# Fitting a nanobody to pyrrolidone-carboxylate peptidase

A protein surface that mixes charged and nonpolar groups poses a chemical problem. Covering its nonpolar patches can favor association, but every polar group that loses water in the process needs a suitable new partner. The site considered here, formed by helices and loops of pyrrolidone-carboxylate peptidase, is such a surface, and the binder is a 113-residue nanobody.

Target sequence: MRTLVTGFGPFLTVTDNPSQRLAEGSGRPFEVLEVSYAAADAFLASLDPERFDTLLMLGVAKGRELPTPELYARNWRGDTPDVQGKSLPGPIEPSEPLLIESTLWDPHLLADLEVSLNLHTSLDAGSYLCNYASYRALRMFPKKRIGFLHVPPFEKLPQDRQADLLAAVLQKIEA

Starting nanobody: QVQLQESGGGLVQPGGSLRLSCAASGTTIDLGAFGWYRQAPGKERELVASILSDGVTAYAESVEGRFTISRDNVKNTLYLQMNSLKPEDTAMYYCRDLSDESWGQGTQVTVSS

Backbone model:
């Protein structure tokens, strides 16, 4: 099982993005993306479906206490500008449904994450860059296992603890 | 039933140019993400150029600035314009719908002095 992990760099008031640190420390091939539509698009265009089986995308969520699998990606860009100042609110693909289900987070895996790690599923991934990138990846690669995991700030859950949880999640993804 | 048929390969001297074509059926070129791969003898296939449904492109470092991926939605055809060819570009070239796992027979490009 070949897993690629992504995280995001600094943006807005987030000067040290936990998703970057967690991706870098994941023990898997990884990419850290600038929080911009251009960087997300460049990353998506660079993806080679012959080089990965699973894509796990990380993003920080200030309102979460634990890492949180996102069951859906939203076909929506919110109005918050990216780090390049670009804002393009509205549907990512105007003719498509509002939600697309993750191909990584199946019910059996989610139940195991809840029972063994106390990690609970979210139905609302938001509408910023991690959601954008995961939505597009799901549309481009329907036969790959693609998921989005929100991670809390290190102030809420220390880096070593989150790294241990991510390692456990990766082990279950790859079992 | 996506079917992709490559053509336009051949023998060319270093510094020369070729344009590869990929005729598509069973899919619409402008609705998906497509790419060109190459496989040199004894090497793994590598993605050298890609184009997303919205026209965003990416290139492998080894070909950037020399190769250009494009498409013609009327002809439902993907192209790879290859300029400033080098002996290292010698390979079998394949086009692919990036969401699909099937490969065509490819078209041979040979760059020889």
């Amino acid at each position: 099982m070949r897993t690629l992990v992504t995280g995001f760099g600094p943006f807005l008031t987030v000067t040290d993005n936990p998703s970057q640190r967690l991706a870098e420390g994941s023990g898997r091939p990884f990419e850290v993306l600038e929080v911009s539509y251009a960087a997300a698009d460049a990353f998506l265009a660079s993806l080679d479906p012959e080089r990965f089986d699973t894509l796990l995308m990380l993003g920080v969520a200030k309102g979460r206490e634990l890492p949180t699998p996102e069951l859906y990606a939203r076909n929506w860009r919110g109005d918050t500008p990216d780090v390049q100042g670009k804002s393009l609110p509205g549907p990512i693909e105007p003719s498509e449904p509002l939600l697309i289900e993750s191909t990584l987070w199946d019910p059996h895996l989610l139940a195991d994450l809840e029972v063994s790690l106390n990690l609970h599923t979210s139905l609302d991934a938001g509408s910023y860059l991690c959601n954008y990138a995961s939505y597009r990846a799901l549309r481009m690669f329907p036969k790959k296992r693609i998921g989005f995991l929100h991670v809390p700030p290190f102030e809420k859950l220390p880096q070593d603890r989150q790294a241990d949880l991510l390692a456990a999640v990766l082990q279950k993804i790859e079992a | 039933q996506v079917q992709l048929q490559e053509s336009g390969g051949g023998l060319v001297q270093p510094g020369g140019s070729l344009r590869l074509s990929c005729a598509a059926s069973g899919t619409t070129i402008d609705l998906g993400a497509f790419g060109w791969y190459r496989q040199a003898p004894g090497k793994e296939r590598e993605l050298v150029a890609s184009i997303l449904s919205d026209g965003v492109t990416a290139y492998a470092e080894s070909v950037e600035g020399r190769f250009t991926i494009s498409r013609d939605n009327v002809k439902n055809t993907l192209y790879l314009q290859m300029n400033s060819l080098k002996p290292e570009d010698t390979a079998m070239y394949y086009c692919r719908d990036l969401s699909d796992e099937s490969w065509g027979q490819g078209t041979q490009v040979t760059v020889s002095s």

All structures and binding effects described here are predicted by computation, and none is measured. Residues are numbered sequentially along each chain, not by an antibody convention.

In the starting model, the nanobody's second complementarity-determining region (CDR2) lies against target helix residues Asp41, Leu44, Ala45, Arg136 and Met140. CDR3 meets target Pro49, Glu50, Pro142 and Lys143, while the framework reaches target Asp48, Glu50 and Arg51. Each new design is compared with the working design, meaning the best so far, which is initially the starting nanobody.

## Leu98Val

Replacing CDR3 Leu98 with valine makes predicted affinity fall sharply. The leucine rests against target Pro49, whereas the variant cannot be placed reliably on the target. Valine is shorter and branches nearer the backbone, so it may fail to reach the proline ring. Leu98 stays.

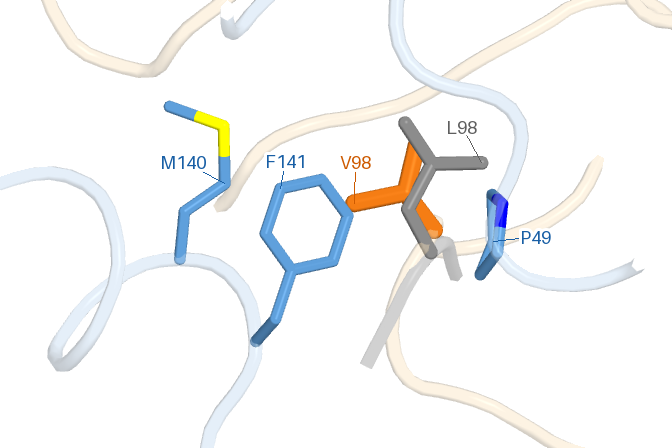
Leu98Val beside target Pro49, Met140 and Phe141, with the old side chain in gray, the new one in orange and target residues in blue. In every panel, a dashed line is a polar contact in that particular model; a bond that most other predictions lack is treated as absent in the text.

## Asp54Glu and Leu98Val

Combining Asp54Glu in CDR2 with Leu98Val is computed to be strongly unfavorable. Binder Asp54 forms a salt bridge with target Arg136 while lying near the like-charged target Asp41. Glutamate would carry the same charge farther out, but no dependable complex emerges to show where. Because Leu98Val is very harmful alone, this rejected pair says little about glutamate.

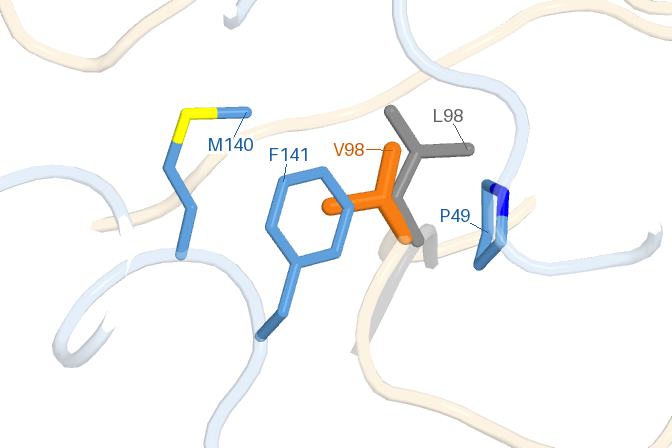
The Leu98Val replacement with target Pro49, Met140 and Phe141.

## Leu52Met

With Leu52Met in CDR2, predicted binding is reduced. Both side chains lie against target Leu44, Ala45 and Met140, so the contacts do not explain the difference. Possibly the flexible methionine gives up more freedom on settling into this nonpolar patch. The working design keeps leucine.

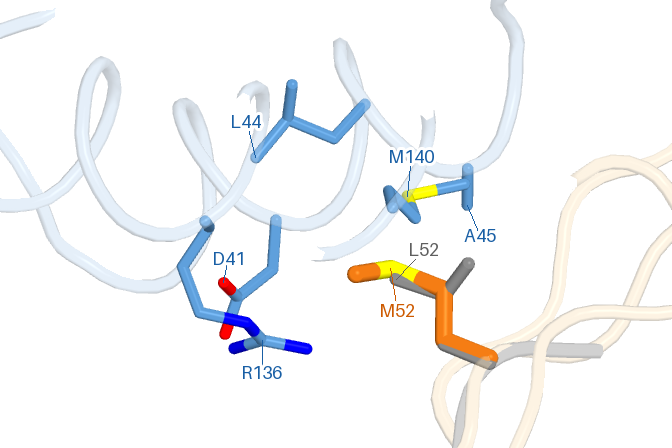
Leu52Met among target Asp41, Leu44, Ala45, Arg136 and Met140.

## Leu98Met and Glu101Leu

The CDR3 pair Leu98Met and Glu101Leu is predicted to be very harmful. Beforehand, binder Leu98 touches target Pro49 and binder Glu101 lies along target Lys143; afterward, the binding arrangement is uncertain. The design reshapes a nonpolar contact and removes a negative charge at once, so neither replacement can be singled out. It is set aside.

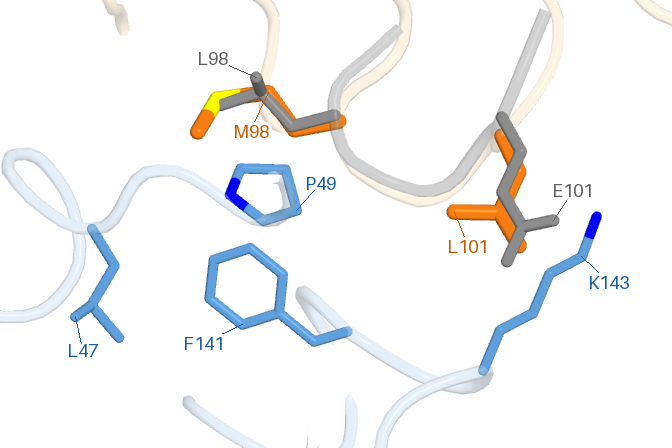
Leu98Met and Glu101Leu near target Leu47, Pro49, Phe141 and Lys143.

## Thr57Tyr and Arg96Leu

When Thr57Tyr in CDR2 accompanies Arg96Leu in CDR3, predicted affinity falls steeply. Binder Thr57 only grazes target Ala45, but binder Arg96 lies against target Pro49 and forms a salt bridge with target Glu50. The variant has no well-defined position on the target and is discarded. Loss of the charge pair is a plausible cause, although the bulky tyrosine may contribute.

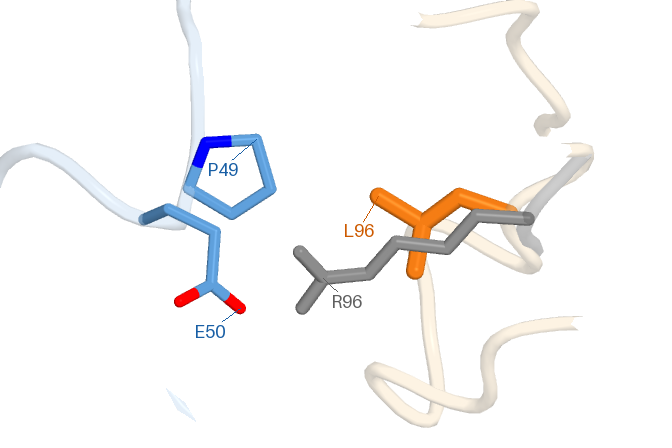
Arg96Leu beside target Pro49 and Glu50.

## Leu52Phe

Leu52Phe greatly reduces predicted binding. Leucine's fit against target Leu44, Ala45 and Met140 gives way to a complex that cannot be modelled with confidence. Phenylalanine is also nonpolar, which suggests that size and shape matter here: a broad, rigid ring may not sit where a compact branched chain does. Leucine is retained.

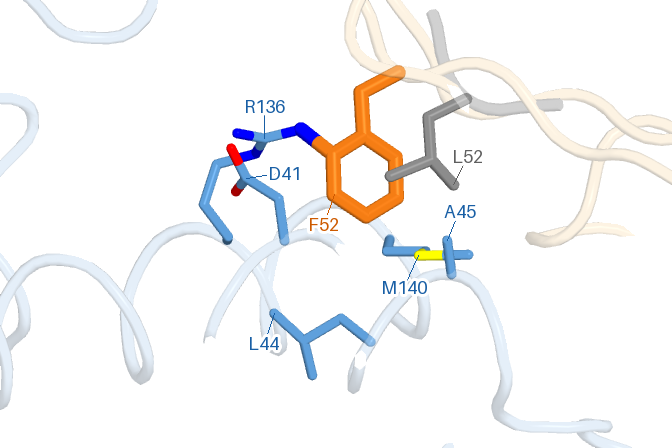
Leu52Phe with target Asp41, Leu44, Ala45, Arg136 and Met140.

## Ser53Tyr and Ala58Phe

Together, the CDR2 replacements Ser53Tyr and Ala58Phe are computed to be unfavorable. Binder Ser53 only brushes target Arg136, whereas tyrosine leans on it and hydrogen-bonds to target Glu93. Binder Phe58 keeps alanine's contact with target Ala45 and adds Ser46. These gains do not explain the result, though fitting and desolvating the rings may cost more than they return. Neither is kept.

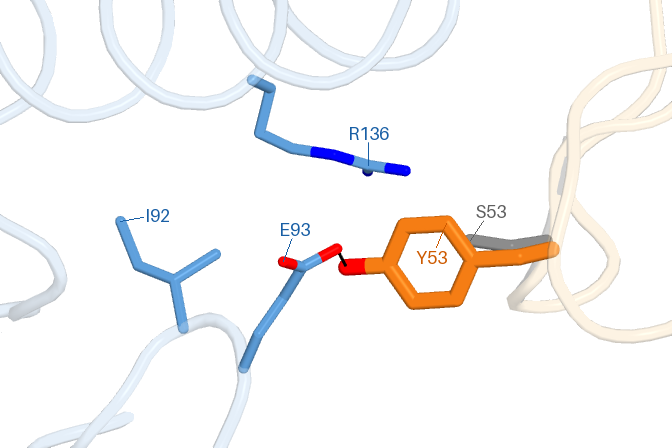
Ser53Tyr near target Ile92, Glu93 and Arg136.

## Leu98Ala

Predicted affinity falls markedly with Leu98Ala. Alanine lacks most of the side chain that meets target Pro49, and no reliable bound arrangement remains. Taken with the valine result, this suggests that binder position 98 needs reach as well as nonpolar character. The working design is unchanged.

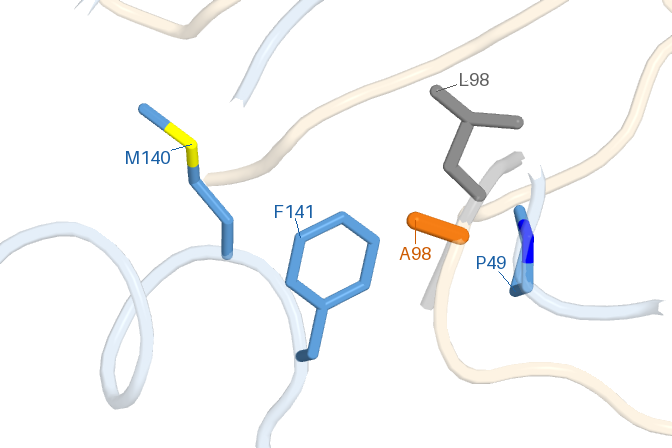
Leu98Ala beside target Pro49, Met140 and Phe141.

## Arg96Glu

The charge reversal Arg96Glu is predicted to be severely harmful. Arginine pairs with target Glu50, and a glutamate in its place would be expected to repel that residue. Repulsion remains an inference, since the variant's placement is uncertain. Arginine stays.

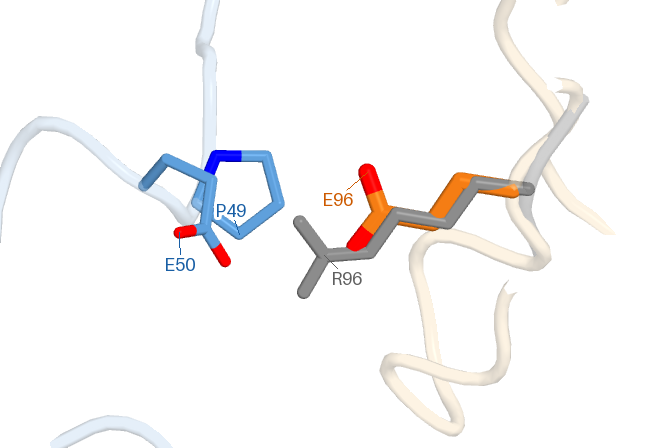
Arg96Glu, superimposed on the earlier design's pose, with target Pro49 and Glu50.

## Arg96Tyr

Arg96Tyr leaves predicted binding greatly reduced. Tyrosine could in principle cover target Pro49 and donate a hydrogen bond, but it cannot reproduce the salt bridge to target Glu50, and no convincing complex results. Since a neutral residue also fares badly, repulsion alone is unlikely to explain this position's sensitivity. The replacement is dropped.

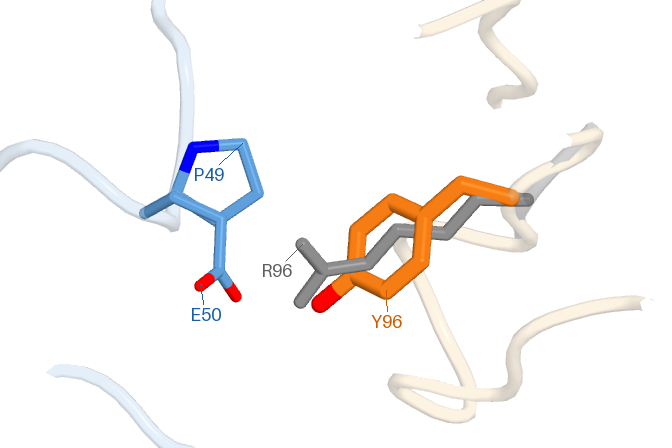
Arg96Tyr, overlaid on the earlier design's pose, beside target Pro49 and Glu50.

## Ala33Lys and Leu98Met

With Ala33Lys in CDR1 and Leu98Met in CDR3, predicted affinity rises. Binder Ala33 scarcely reaches target Met140. Lysine extends along target Ala45 and Phe141 and hydrogen-bonds to the backbone of target Leu44, Ala45 and Leu47. Binder Met98 preserves the contact with target Pro49.

Here a target helix ends in a loop, and the free carbonyl oxygens at such an end are natural partners for an ammonium group. Lysine plausibly caps the helix, although this comparison does not separate the replacements. Both enter the working design.

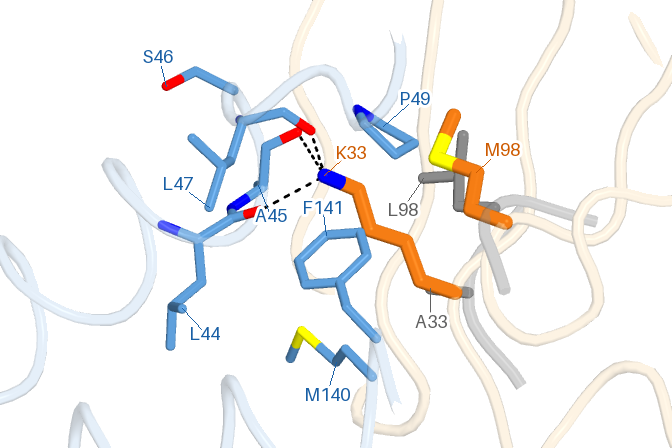
Ala33Lys and Leu98Met with target Leu44, Ala45, Leu47, Pro49, Met140 and Phe141.

## Leu52Phe and Asp54Pro

Pairing Leu52Phe with Asp54Pro is computed to be highly unfavorable. The ring still touches target Ala45 and Met140, but trades Leu44 for the charged Asp41 and Arg136. Proline gives up the salt bridge to target Arg136 and hardly contacts it, while binder Ser53 gains a backbone hydrogen bond to that arginine. The result agrees with that of Leu52Phe alone, leaving proline's share unknown. Both are discarded.

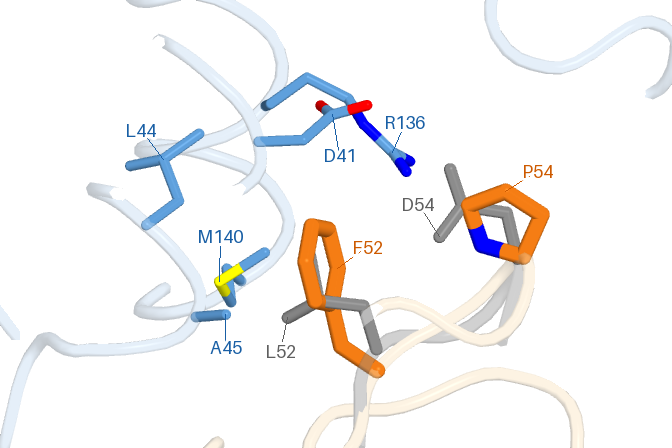
Leu52Phe and Asp54Pro among target Asp41, Leu44, Ala45, Arg136 and Met140.

## Glu101Leu

Glu101Leu improves predicted binding. In the working design the glutamate makes only glancing contact with target Lys143, whereas leucine settles against target Pro49 and Lys144. A proline ring and the hydrocarbon stem of a lysine both offer nonpolar surface. Nearby, binder Ser99 gains a hydrogen bond to the backbone of target Met140, and the backbone of binder Asp100 gains one to target Lys143.

Leu101 is carried forward. This design differs from the very unfavorable Leu98Met and Glu101Leu design only by binder Lys33, which suggests that the lysine anchors an arrangement in which these CDR3 residues can contribute.

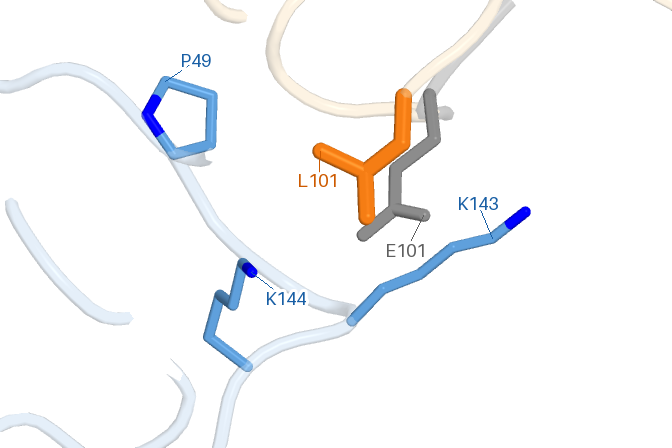
Glu101Leu beside target Pro49, Lys143 and Lys144.

## Leu31Arg and Ser99Thr

Leu31Arg in CDR1 together with Ser99Thr in CDR3 is predicted to be helpful. Threonine keeps serine's hydrogen bond to the backbone of target Met140 and, with an extra methyl group, also nestles against target Met140 and Pro142. Binder Leu31 has no persistent contact, and arginine puts a positive charge near target Arg139. The added packing is the easier explanation, but neither replacement is tested alone. Both join the working design.

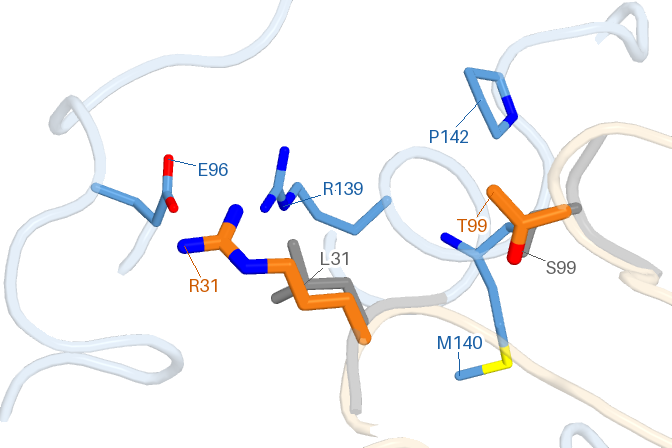
Ser99Thr and Leu31Arg with target Glu96, Arg139, Met140 and Pro142.

## Leu52Asn and Arg96Lys

Predicted affinity falls a long way with Leu52Asn and Arg96Lys. Asparagine loses leucine's contacts with target Leu44, Ala45 and Met140, and lysine, despite its charge, does not maintain the salt bridge to target Glu50. Binder Lys33 also loses its hydrogen bond to target Leu47, and binder Ala58 leaves target Ser46, suggesting a wider shift that either replacement could cause. Neither is adopted.

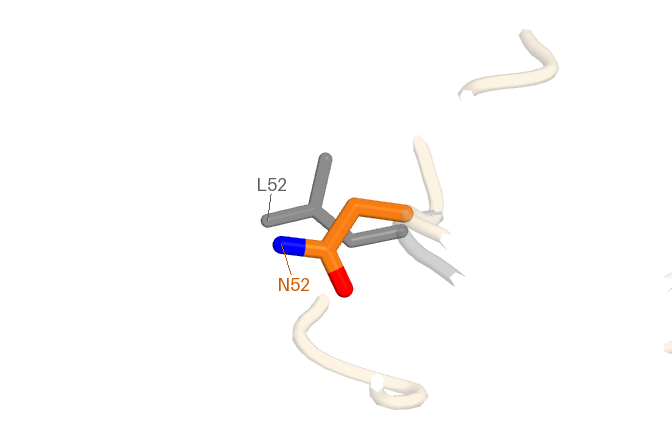
Leu52Asn, with the old binder superimposed on the new pose and no target residue near enough to be drawn.

## Ser50Asp

In CDR2, Ser50Asp is computed to be strongly unfavorable. The serine hydrogen-bonds to the backbone of target Ala45, and the variant yields no trustworthy complex. A hydroxyl can donate a hydrogen bond to a carbonyl oxygen, but a carboxylate cannot, so aspartate probably exchanges a satisfied polar group for a poorly solvated charge. Serine remains.

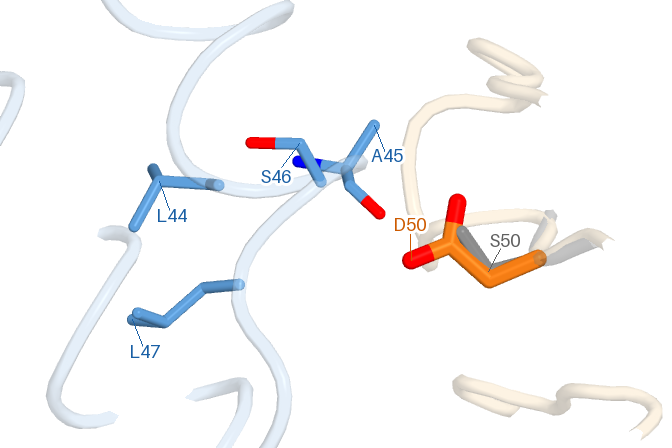
Ser50Asp, placed on the earlier design's pose, near target Leu44, Ala45, Ser46 and Leu47.

## Asp30Ser and Asp54Asn

Asp30Ser in CDR1 with Asp54Asn leaves predicted binding essentially unchanged. Neither residue at binder position 30 engages the target consistently. Binder Asn54 loses the salt bridge to target Arg136 but turns the like-charge encounter with target Asp41 into a hydrogen bond. Meanwhile, binder Leu52 gains contact with target Asp41, and binder Leu101 loses target Lys144. Gains and losses may roughly cancel, and the working design keeps both aspartates.

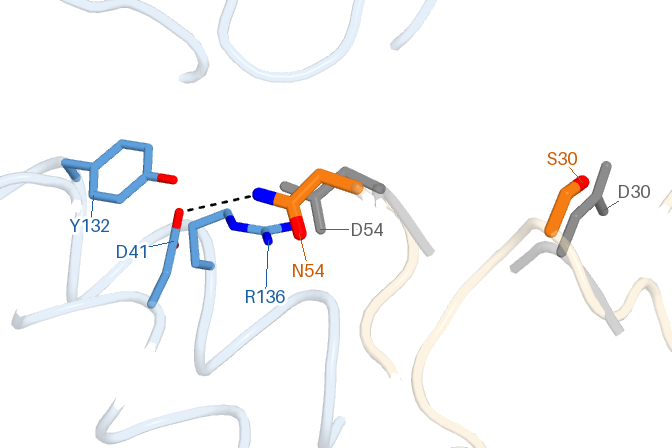
Asp54Asn and Asp30Ser with target Asp41, Tyr132 and Arg136.

## Arg96Asn and Leu101Tyr

Combining Arg96Asn with Leu101Tyr is predicted to be very harmful. Tyrosine touches target Pro49, Lys143 and Lys144, as leucine does in the working design, but asparagine loses target Glu50 and finds no lasting partner. A salt bridge gained between binder Glu44 and target Arg51 does not compensate. Given the other results at binder position 96, losing arginine is the likelier cause. The pair is rejected.

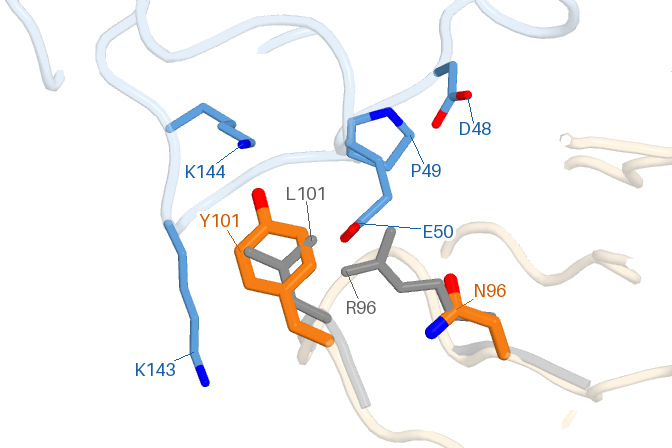
Leu101Tyr and Arg96Asn near target Asp48, Pro49, Glu50, Lys143 and Lys144.

## The final design

The best design overall carries Leu31Arg, Ala33Lys, Leu98Met, Ser99Thr and Glu101Leu. Its predicted binding is greatly improved over that of the starting nanobody, and its interface is modelled with confidence.

Final nanobody: QVQLQESGGGLVQPGGSLRLSCAASGTTIDRGKFGWYRQAPGKERELVASILSDGVTAYAESVEGRFTISRDNVKNTLYLQMNSLKPEDTAMYYCRDMTDLSWGQGTQVTVSS

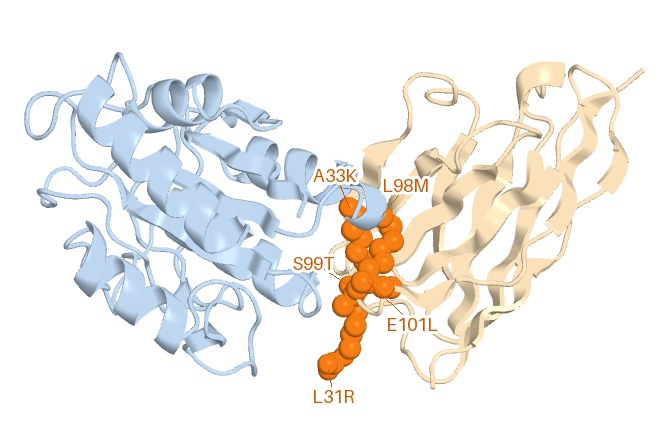
The whole final complex, with the target in pale blue, the binder in pale orange and side chains that differ from the start as orange spheres.

## What this target wants from a binder

The predictions favor precisely placed polar groups on the binder: Lys33 for the target backbone at Leu44, Ala45 and Leu47, the small hydroxyl of Ser50 for the backbone of target Ala45, and Arg96 for target Glu50. Framework Tyr37, Leu47 and Trp103 also cover the target's Asp48 and Glu50 region, although their importance is untested.

Around these, the predictions favor nonpolar groups of matching size. Binder position 52 prefers leucine against target Leu44, Ala45 and Met140, and position 98 takes a long side chain, leucine or methionine, against target Pro49. With Lys33 present, binder Leu101 is favored beside target Pro49 and Lys144. Binder Thr99 fits against target Met140 and Pro142, though its benefit is seen only together with Arg31.

The predictions argue against replacing binder Arg96, shortening residue 98, putting an acid at position 50 or placing phenylalanine at position 52. Larger side chains that add contacts do not necessarily raise predicted affinity, and replacements that fail in one setting may be favored once a neighboring interaction is in place.